# Side-chain changes in a minibinder against a Pseudomonadota thioesterase

Target, a thioesterase from Pseudomonadota: MRRLSRIAETLEVDVAFHDVDMMGVVWHGQYLRYLENARWALMNRIGYGFEVILASGFVWPVIECHVRYVRPARFGDRLSVQASLVEWENRLAVNYLVADARTGERVARGRTVQVAVDRGSGAMQFASPPDFLRAVRKVLAGPTEPPA

Starting binder: MTDEELREAINEALIEELQREQDEALKKIEELGLSDPEYEYLKWAASVYIMKRLYKKLTKKAKEIFGDDDDD

Predicted complex (target, then binder):
């Protein structure tokens, strides 16, 4: 139920030649990859990256993805992709802003929702796993001491 | 009660209600006598529906009470 948090991460991306379509602009589906990479950067900042998830006994399928396209991006553009954690207690909701890294102009906005599912039983978790919540709460509380 | 204490109490009630709704749905699905793949598919679909639609419905009142914005 918590909204907008200070937990965010920004990834800068150079638009590659193979990211663009025949119209000379980034293919609309390529934005999903930009969003995913920014989300992994966010999860790494939280301390809940791929290796931690793999060891956790849970999987986190995406159950909802929305993208709104505001203006085109072209080969050679540099984009900033910000992923912001907006829900964590019951599900993992992330908002995204894609902007031109030089001008700040909005290129796209997005949102994903993921849920934790127990890998063995297939049971969806309506309370996020305790290790995920601990990782989020550590970041919300500010800098923490290194592990002993 | 502080706002944070109220939010926690509402979240505990929310989790309980979501779990109750899933248990109820699974009982109804079991009554259909489906094959294992069909059962697993409907179990997944019901759970997704609960976490999308019912979650949004149940949290709507809390968002109004706390003045939280709707991201959808």
């Amino acid at each position: 139920m918590r909204r907008l948090s200070r937990i965010a991460e920004t990834l800068e991306v150079d638009v590659a030649f193979h990211d663009v379509d025949m119209m000379g602009v980034v293919w609309h589906g390529q934005y999903l990859r930009y969003l995913e990479n920014a989300r992994w950067a966010l999860m790494n900042r939280i301390g809940y990256g791929f290796e931690v998830i793999l060891a956790s006994g849970f999987v986190w399928p995406v159950i909802e993805c929305h993208v709104r396209y505001v203006r085109p991006a072209r080969f050679g553009d540099r984009l900033s992709v910000q992923a912001s954690l907006v829900e964590w207690e019951n599900r993992l909701a992330v908002n995204y802003l894609v902007a031109d890294a030089r001008t700040g102009e909005r290129v796209a906005r997005g949102r994903t929702v993921q849920v934790a599912v127990d890998r063995g039983s297939g049971a969806m978790q309506f309370a996020s796993p305790p290790d995920f919540l601990r990782a989020v709460r550590k970041v919300l509380a500010g800098p923490t001491e290194p592990p002993a | 009660m502080t706002d944070e204490e109220l939010r926690e109490a509402i979240n505990e009630a929310l989790i309980e209600e979501l779990q109750r709704e899933q248990d109820e749905a699974l009982k109804k699905i079991e009554e259909l006598g489906l094959s294992d793949p069909e059962y697993e598919y409907l179990k997944w679909a019901a759970s997704v529906y609960i976490m999308k639609r019912l979650y949004k419905k149940l949290t709507k009142k809390a968002k109004e009470i706390f003045g939280d914005d709707d991201d959808d």

None of these binders was made or assayed, and all structures and effects on binding are predictions.

1. I15→L and K43→R were introduced together. Binder I15, in helix 1, lay against target F126 and A127, while K43, in helix 2, only grazed target S121. The variant was predicted to bind much more weakly, and the starting design remained the current lead. No reliable bound structure emerged, and the loss could not be assigned to either change.

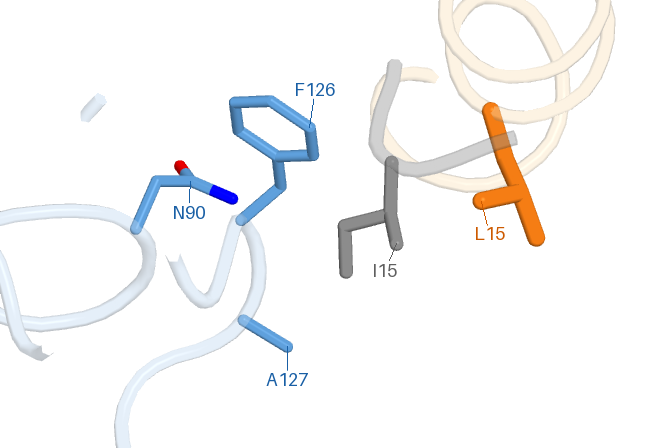
I15→L overlaid on the earlier pose near target N90, F126 and A127, with the old side chain gray, the new one orange and target residues blue. Here and below, any dashes link polar atoms that lie close in one sampled model; a bond that most other predictions lack is treated as absent in the text.

2. M51→L and K52→V altered neighbors in helix 2. M51 contacted target I63, R91, V115, M124 and F126, with a backbone hydrogen bond to R91; K52 touched target I63 and E64 and hydrogen-bonded to the I63 backbone. Predicted binding was far weaker, with no dependable placement. Leucine may have lacked methionine's reach, and valine's side chain cannot donate a hydrogen bond.

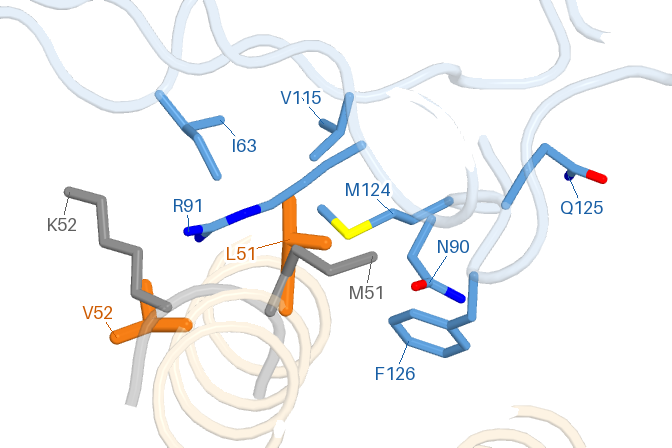
M51→L and K52→V overlaid on the earlier pose, with target I63, R91, M124 and F126.

3. I10→P in helix 1 was paired with K43→H. The old residues only brushed target M1 and S121, respectively. This variant was predicted to bind much more weakly and could not be positioned with confidence. Proline lacks the backbone NH that a helix needs and may have distorted helix 1, although histidine could also have contributed.

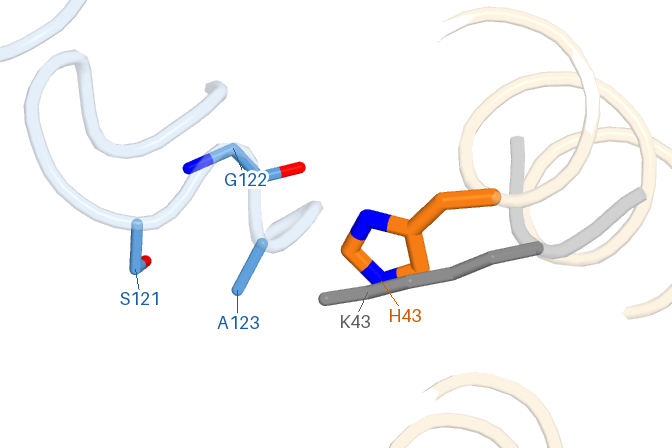
K43→H beside target S121, G122 and A123.

4. D69→E and D71→F fell in the binder's acidic C-terminal tail. D69 had no consistent target contact, and D71 lightly touched target V86, N95 and R111. The pair was predicted to bind more weakly, leaving the binding mode uncertain. These sparse contacts did not explain the result.

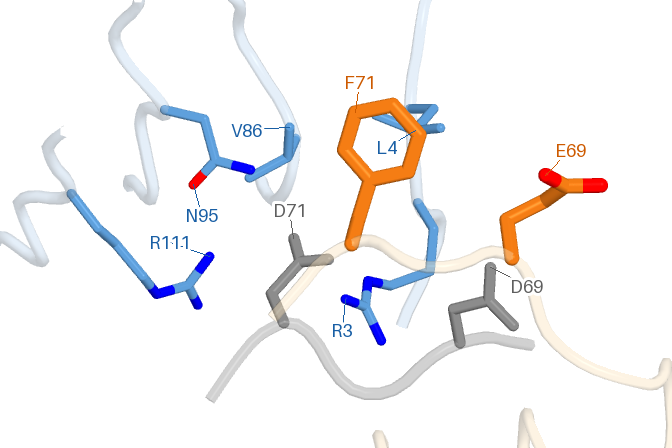
D69→E and D71→F overlaid on the earlier pose, near target V86, N95 and R111.

5. N11→R and V48→M changed one residue in each helix. N11 hydrogen-bonded to target N90, and V48 rested on target I63. Much weaker binding was predicted, without a trustworthy structure. Arginine may have been too long to reproduce the asparagine's hydrogen bond, but its effect was not separated from that of methionine.

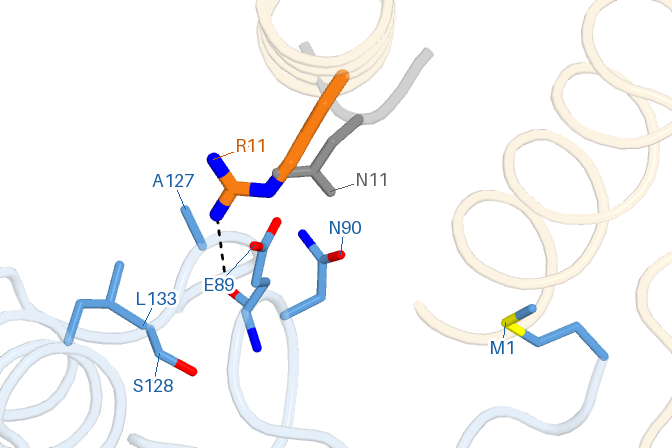
N11→R near target E89, N90 and A127.

6. S47→A and M51→Q lay one turn apart in helix 2. S47 touched target M124, and M51 sat among target I63, R91, V115, M124 and F126. The variant was predicted to bind far more weakly and found no well-defined position. A polar amide plausibly suited that largely nonpolar site poorly, though losing the serine hydroxyl might also have mattered.

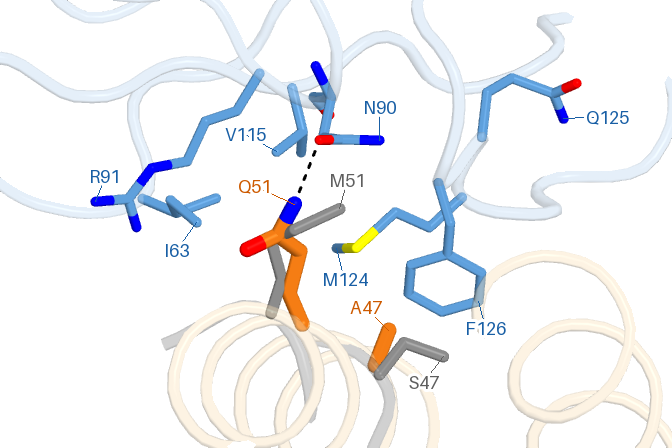
S47→A and M51→Q with target I63, R91, M124 and F126.

7. S47→Q alone replaced the small residue lying against target M124. The resulting binder was predicted to bind more weakly. Its contacts could not be established, but the result suggested limited room for a longer side chain where helix 2 met this target loop.

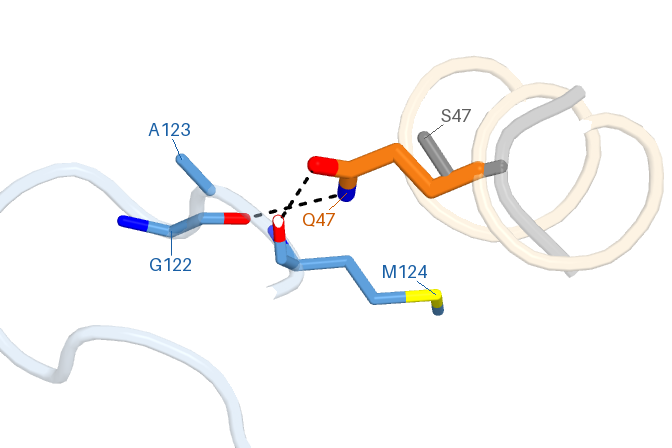
S47→Q beside target G122, A123 and M124.

8. Q19→M changed a helix 1 residue that leaned on target F126. Binding was predicted to be much weaker, and the bound arrangement was unresolved. Methionine often suits an aromatic neighbor, so the contact did not explain the loss. The position may have been partly exposed and better served by a polar tip.

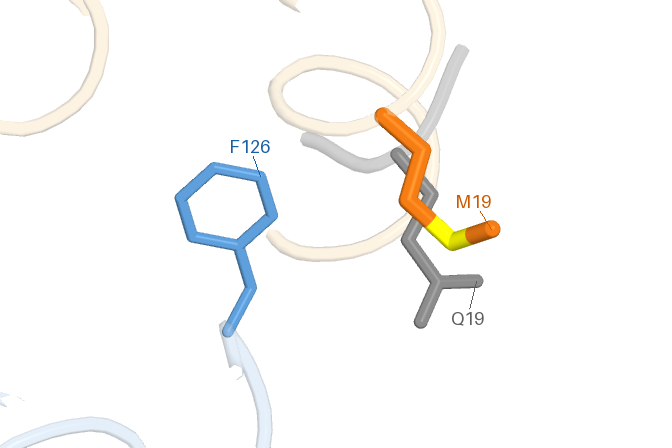
Q19→M beside target F126.

9. V48→F and M51→R replaced two residues that shared target I63, with M51 also reaching target R91, V115, M124 and F126. The combination was predicted to bind far more weakly and gave no credible complex. Arginine would have brought a positive charge into a nonpolar patch beside target R91, and the phenyl ring may have crowded I63; either could have been responsible.

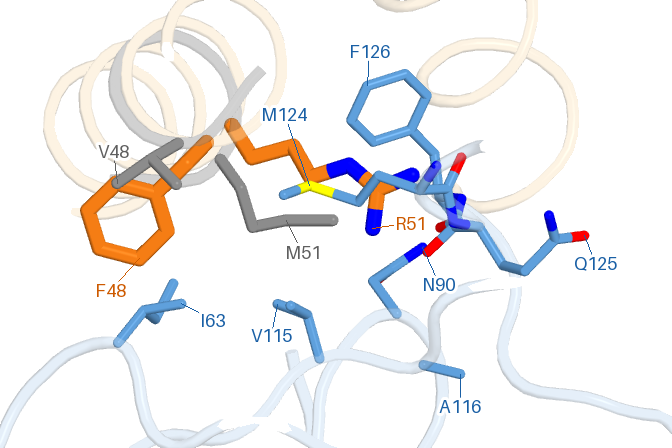
V48→F and M51→R overlaid on the earlier pose, with target I63, V115, M124 and F126.

10. W44→F was made on its own in helix 2, where the tryptophan covered target P61, I63, V117 and M124. The variant was predicted to bind much more weakly, with no firm placement. Phenylalanine kept the aromatic character, but its single ring probably spanned too little of this broad hydrophobic surface.

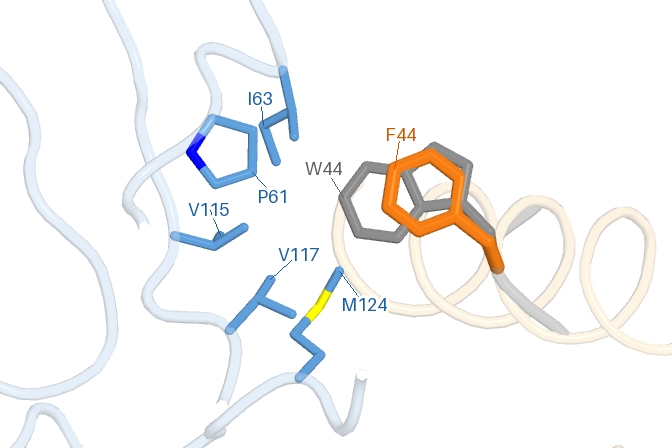
W44→F overlaid on the earlier pose, with target P61, I63, V117 and M124.

11. L14→F in helix 1 was combined with D69→L in the tail. L14 made only marginal contact with target N90, and D69 had no stable partner on the target. Predicted binding dropped sharply, and no reliable structure was obtained. The contacts offered little explanation, although a bulkier residue at position 14 might have disturbed the binder's own packing.

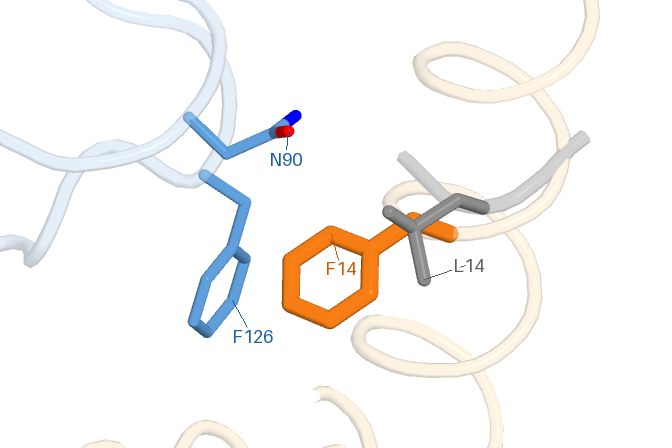
L14→F overlaid on the earlier pose, near target N90 and F126.

12. I15→V and Y55→M changed both helices. I15 lay against target F126 and A127, while Y55 touched target N90 and R91 and hydrogen-bonded to target E87. The variant was predicted to bind more tightly and became the current lead, carrying both changes forward. V15 and M55 kept the packing partners of the old residues, but the bond to E87 disappeared. Binder L54 gained target N90 and F126, and M51 gained N90. Binder L18, W44 and M51 lost target F126, P61 and I63, respectively. The slimmer side chains may have let the helices settle toward N90, though neither change could be credited alone.

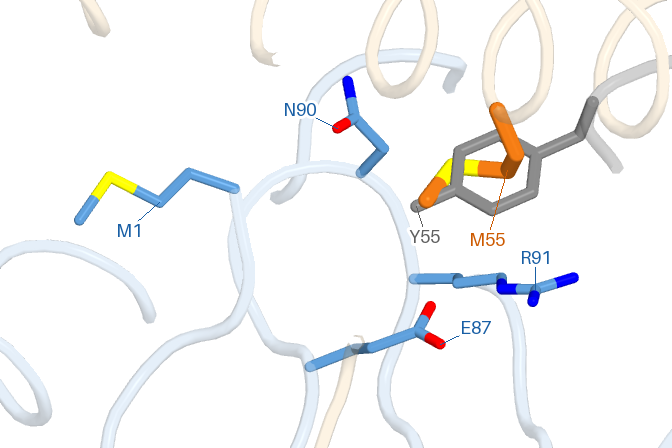
Y55→M with target E87, N90 and R91.

13. Q22→R in helix 1 and I50→F in helix 2 enlarged two residues that both touched target F126. Relative to the current lead, the variant was predicted to bind much more weakly, and its position on the target was uncertain. One or both larger side chains may have crowded the space occupied by the target's ring.

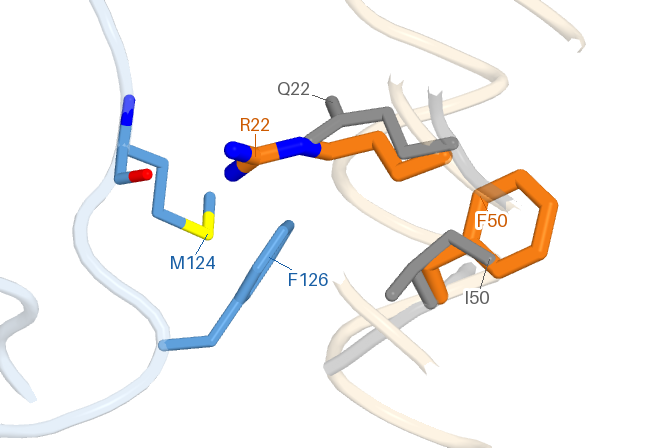
Q22→R and I50→F overlaid on the earlier pose, with target M124 and F126.

14. K43→R was now made alone, at the lysine that grazed target S121. Tighter binding was predicted, and this variant became the current lead. R43 hydrogen-bonded to the S121 backbone, probably helped by the reach and multiple donors of its guanidinium group. This pointed to I15→L as the likelier liability in variant 1, although the two backgrounds differed.

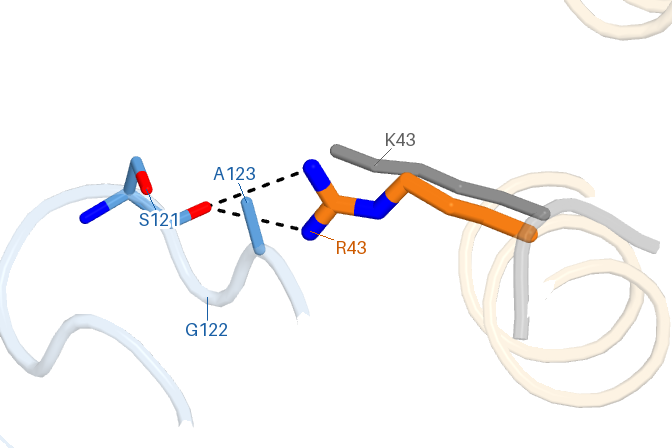
K43→R beside target S121, G122 and A123.

15. W44→F was paired with L54→V in helix 2. W44 contacted target I63, V117 and M124, and L54 contacted target N90 and F126. The variant was predicted to bind far more weakly and could not be placed reliably. Both changes removed hydrophobic surface. Given variant 10, losing tryptophan may have been enough, so the effect of valine remained unknown.

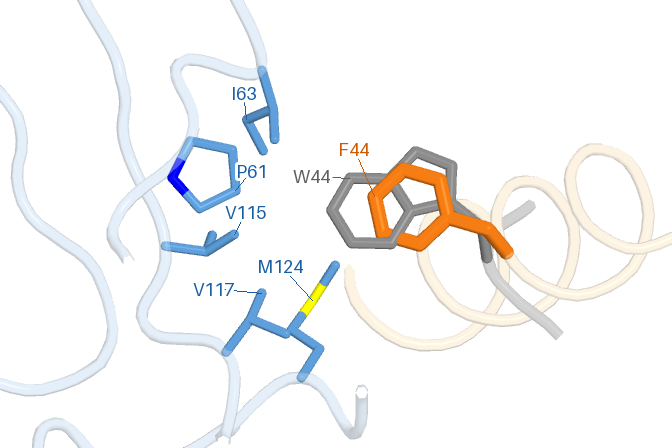
W44→F overlaid on the earlier pose, with target I63, V117 and M124.

16. N11→T replaced the helix 1 asparagine that hydrogen-bonded to target N90. This single change was predicted to weaken binding greatly, and the new contacts were indeterminate. Threonine is polar but shorter and less favorable in a helix. Together with variant 5, the result suggested that the bond needed asparagine's particular length and geometry.

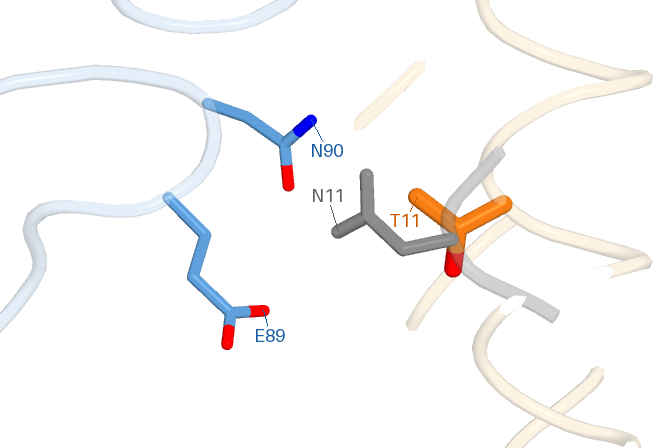
N11→T beside target E89 and N90.

17. S47→W in helix 2 accompanied D71→L in the tail. In the current lead, S47 touched target M124 and F126, and D71 lay against target R2. The pair was predicted to bind much more weakly, with no convincing bound structure. Tryptophan probably overfilled a site where glutamine had already fared poorly, while leucine removed a negative charge beside the target arginine.

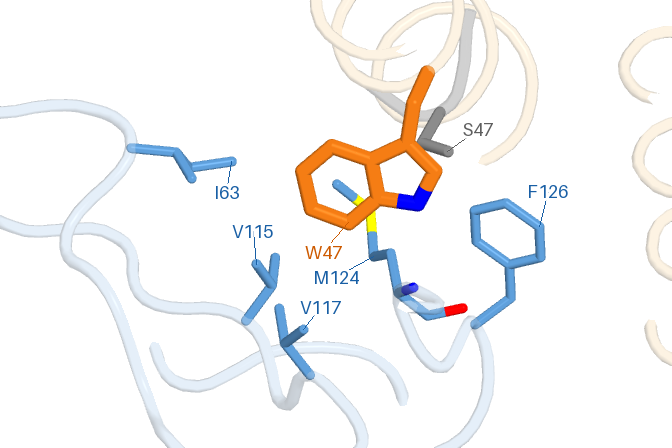
S47→W overlaid on the earlier pose, with target I63, V117, M124 and F126.

18. Q22→N shortened a helix 1 residue touching target F126, and V48→L lengthened a helix 2 residue that by now only skimmed target M124. The variant was predicted to bind more tightly and became the current lead. N22 retained F126, L48 contacted both I63 and M124, and binder S47 lost its contact with F126. Leucine's extra reach plausibly filled a gap over the hydrophobic patch, but the two changes were not assessed separately.

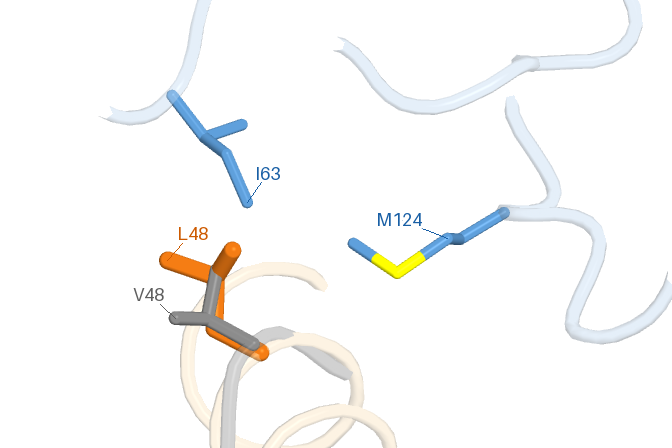
V48→L with target I63 and M124.

Variant 18 was the best design overall. It carried I15→V, Q22→N, K43→R, V48→L and Y55→M, had a confidently modelled interface, and was predicted to bind much more tightly than the starting binder.

Final binder: MTDEELREAINEALVEELQRENDEALKKIEELGLSDPEYEYLRWAASLYIMKRLMKKLTKKAKEIFGDDDDD

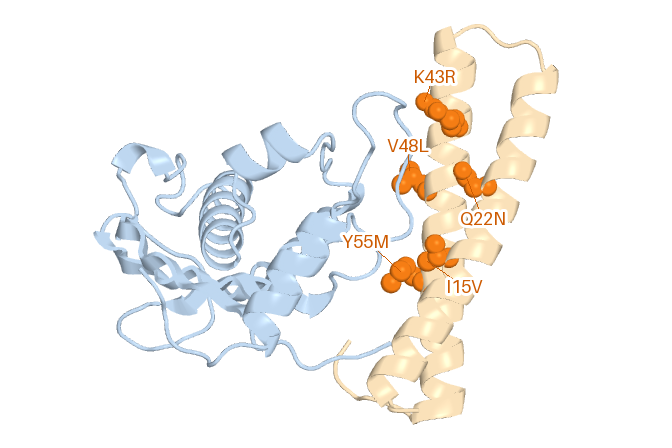
The final complex, with the target pale blue, the binder pale orange and side chains that differ from the start as orange spheres.

The predictions favored closely fitted coverage of two adjoining hydrophobic features on the target. The patch formed by target I63, V117 and M124 was best served by a large aromatic residue, binder W44, flanked by aliphatic L48 and small S47. Target F126 was surrounded by binder V15, I50, M51 and L54, together with polar Q19 and N22. Flexible, uncharged M51 linked target M124 and F126 to N90 and R91, where M55 also rested.

At the edges, the favored designs offered an asparagine at binder position 11 to hydrogen-bond with target N90, and an arginine at 43 to reach the target S121 backbone. The final model also paired binder D71 with target R2 in a salt bridge, whereas the original hydrogen bond to target E87 appeared dispensable.

Single changes argued against replacing binder W44 with phenylalanine, N11 with threonine, Q19 with methionine or S47 with glutamine. Paired changes argued, less conclusively, against replacing M51, adding bulk around target F126, putting proline in helix 1 or exchanging the tail's aspartates for hydrophobic residues.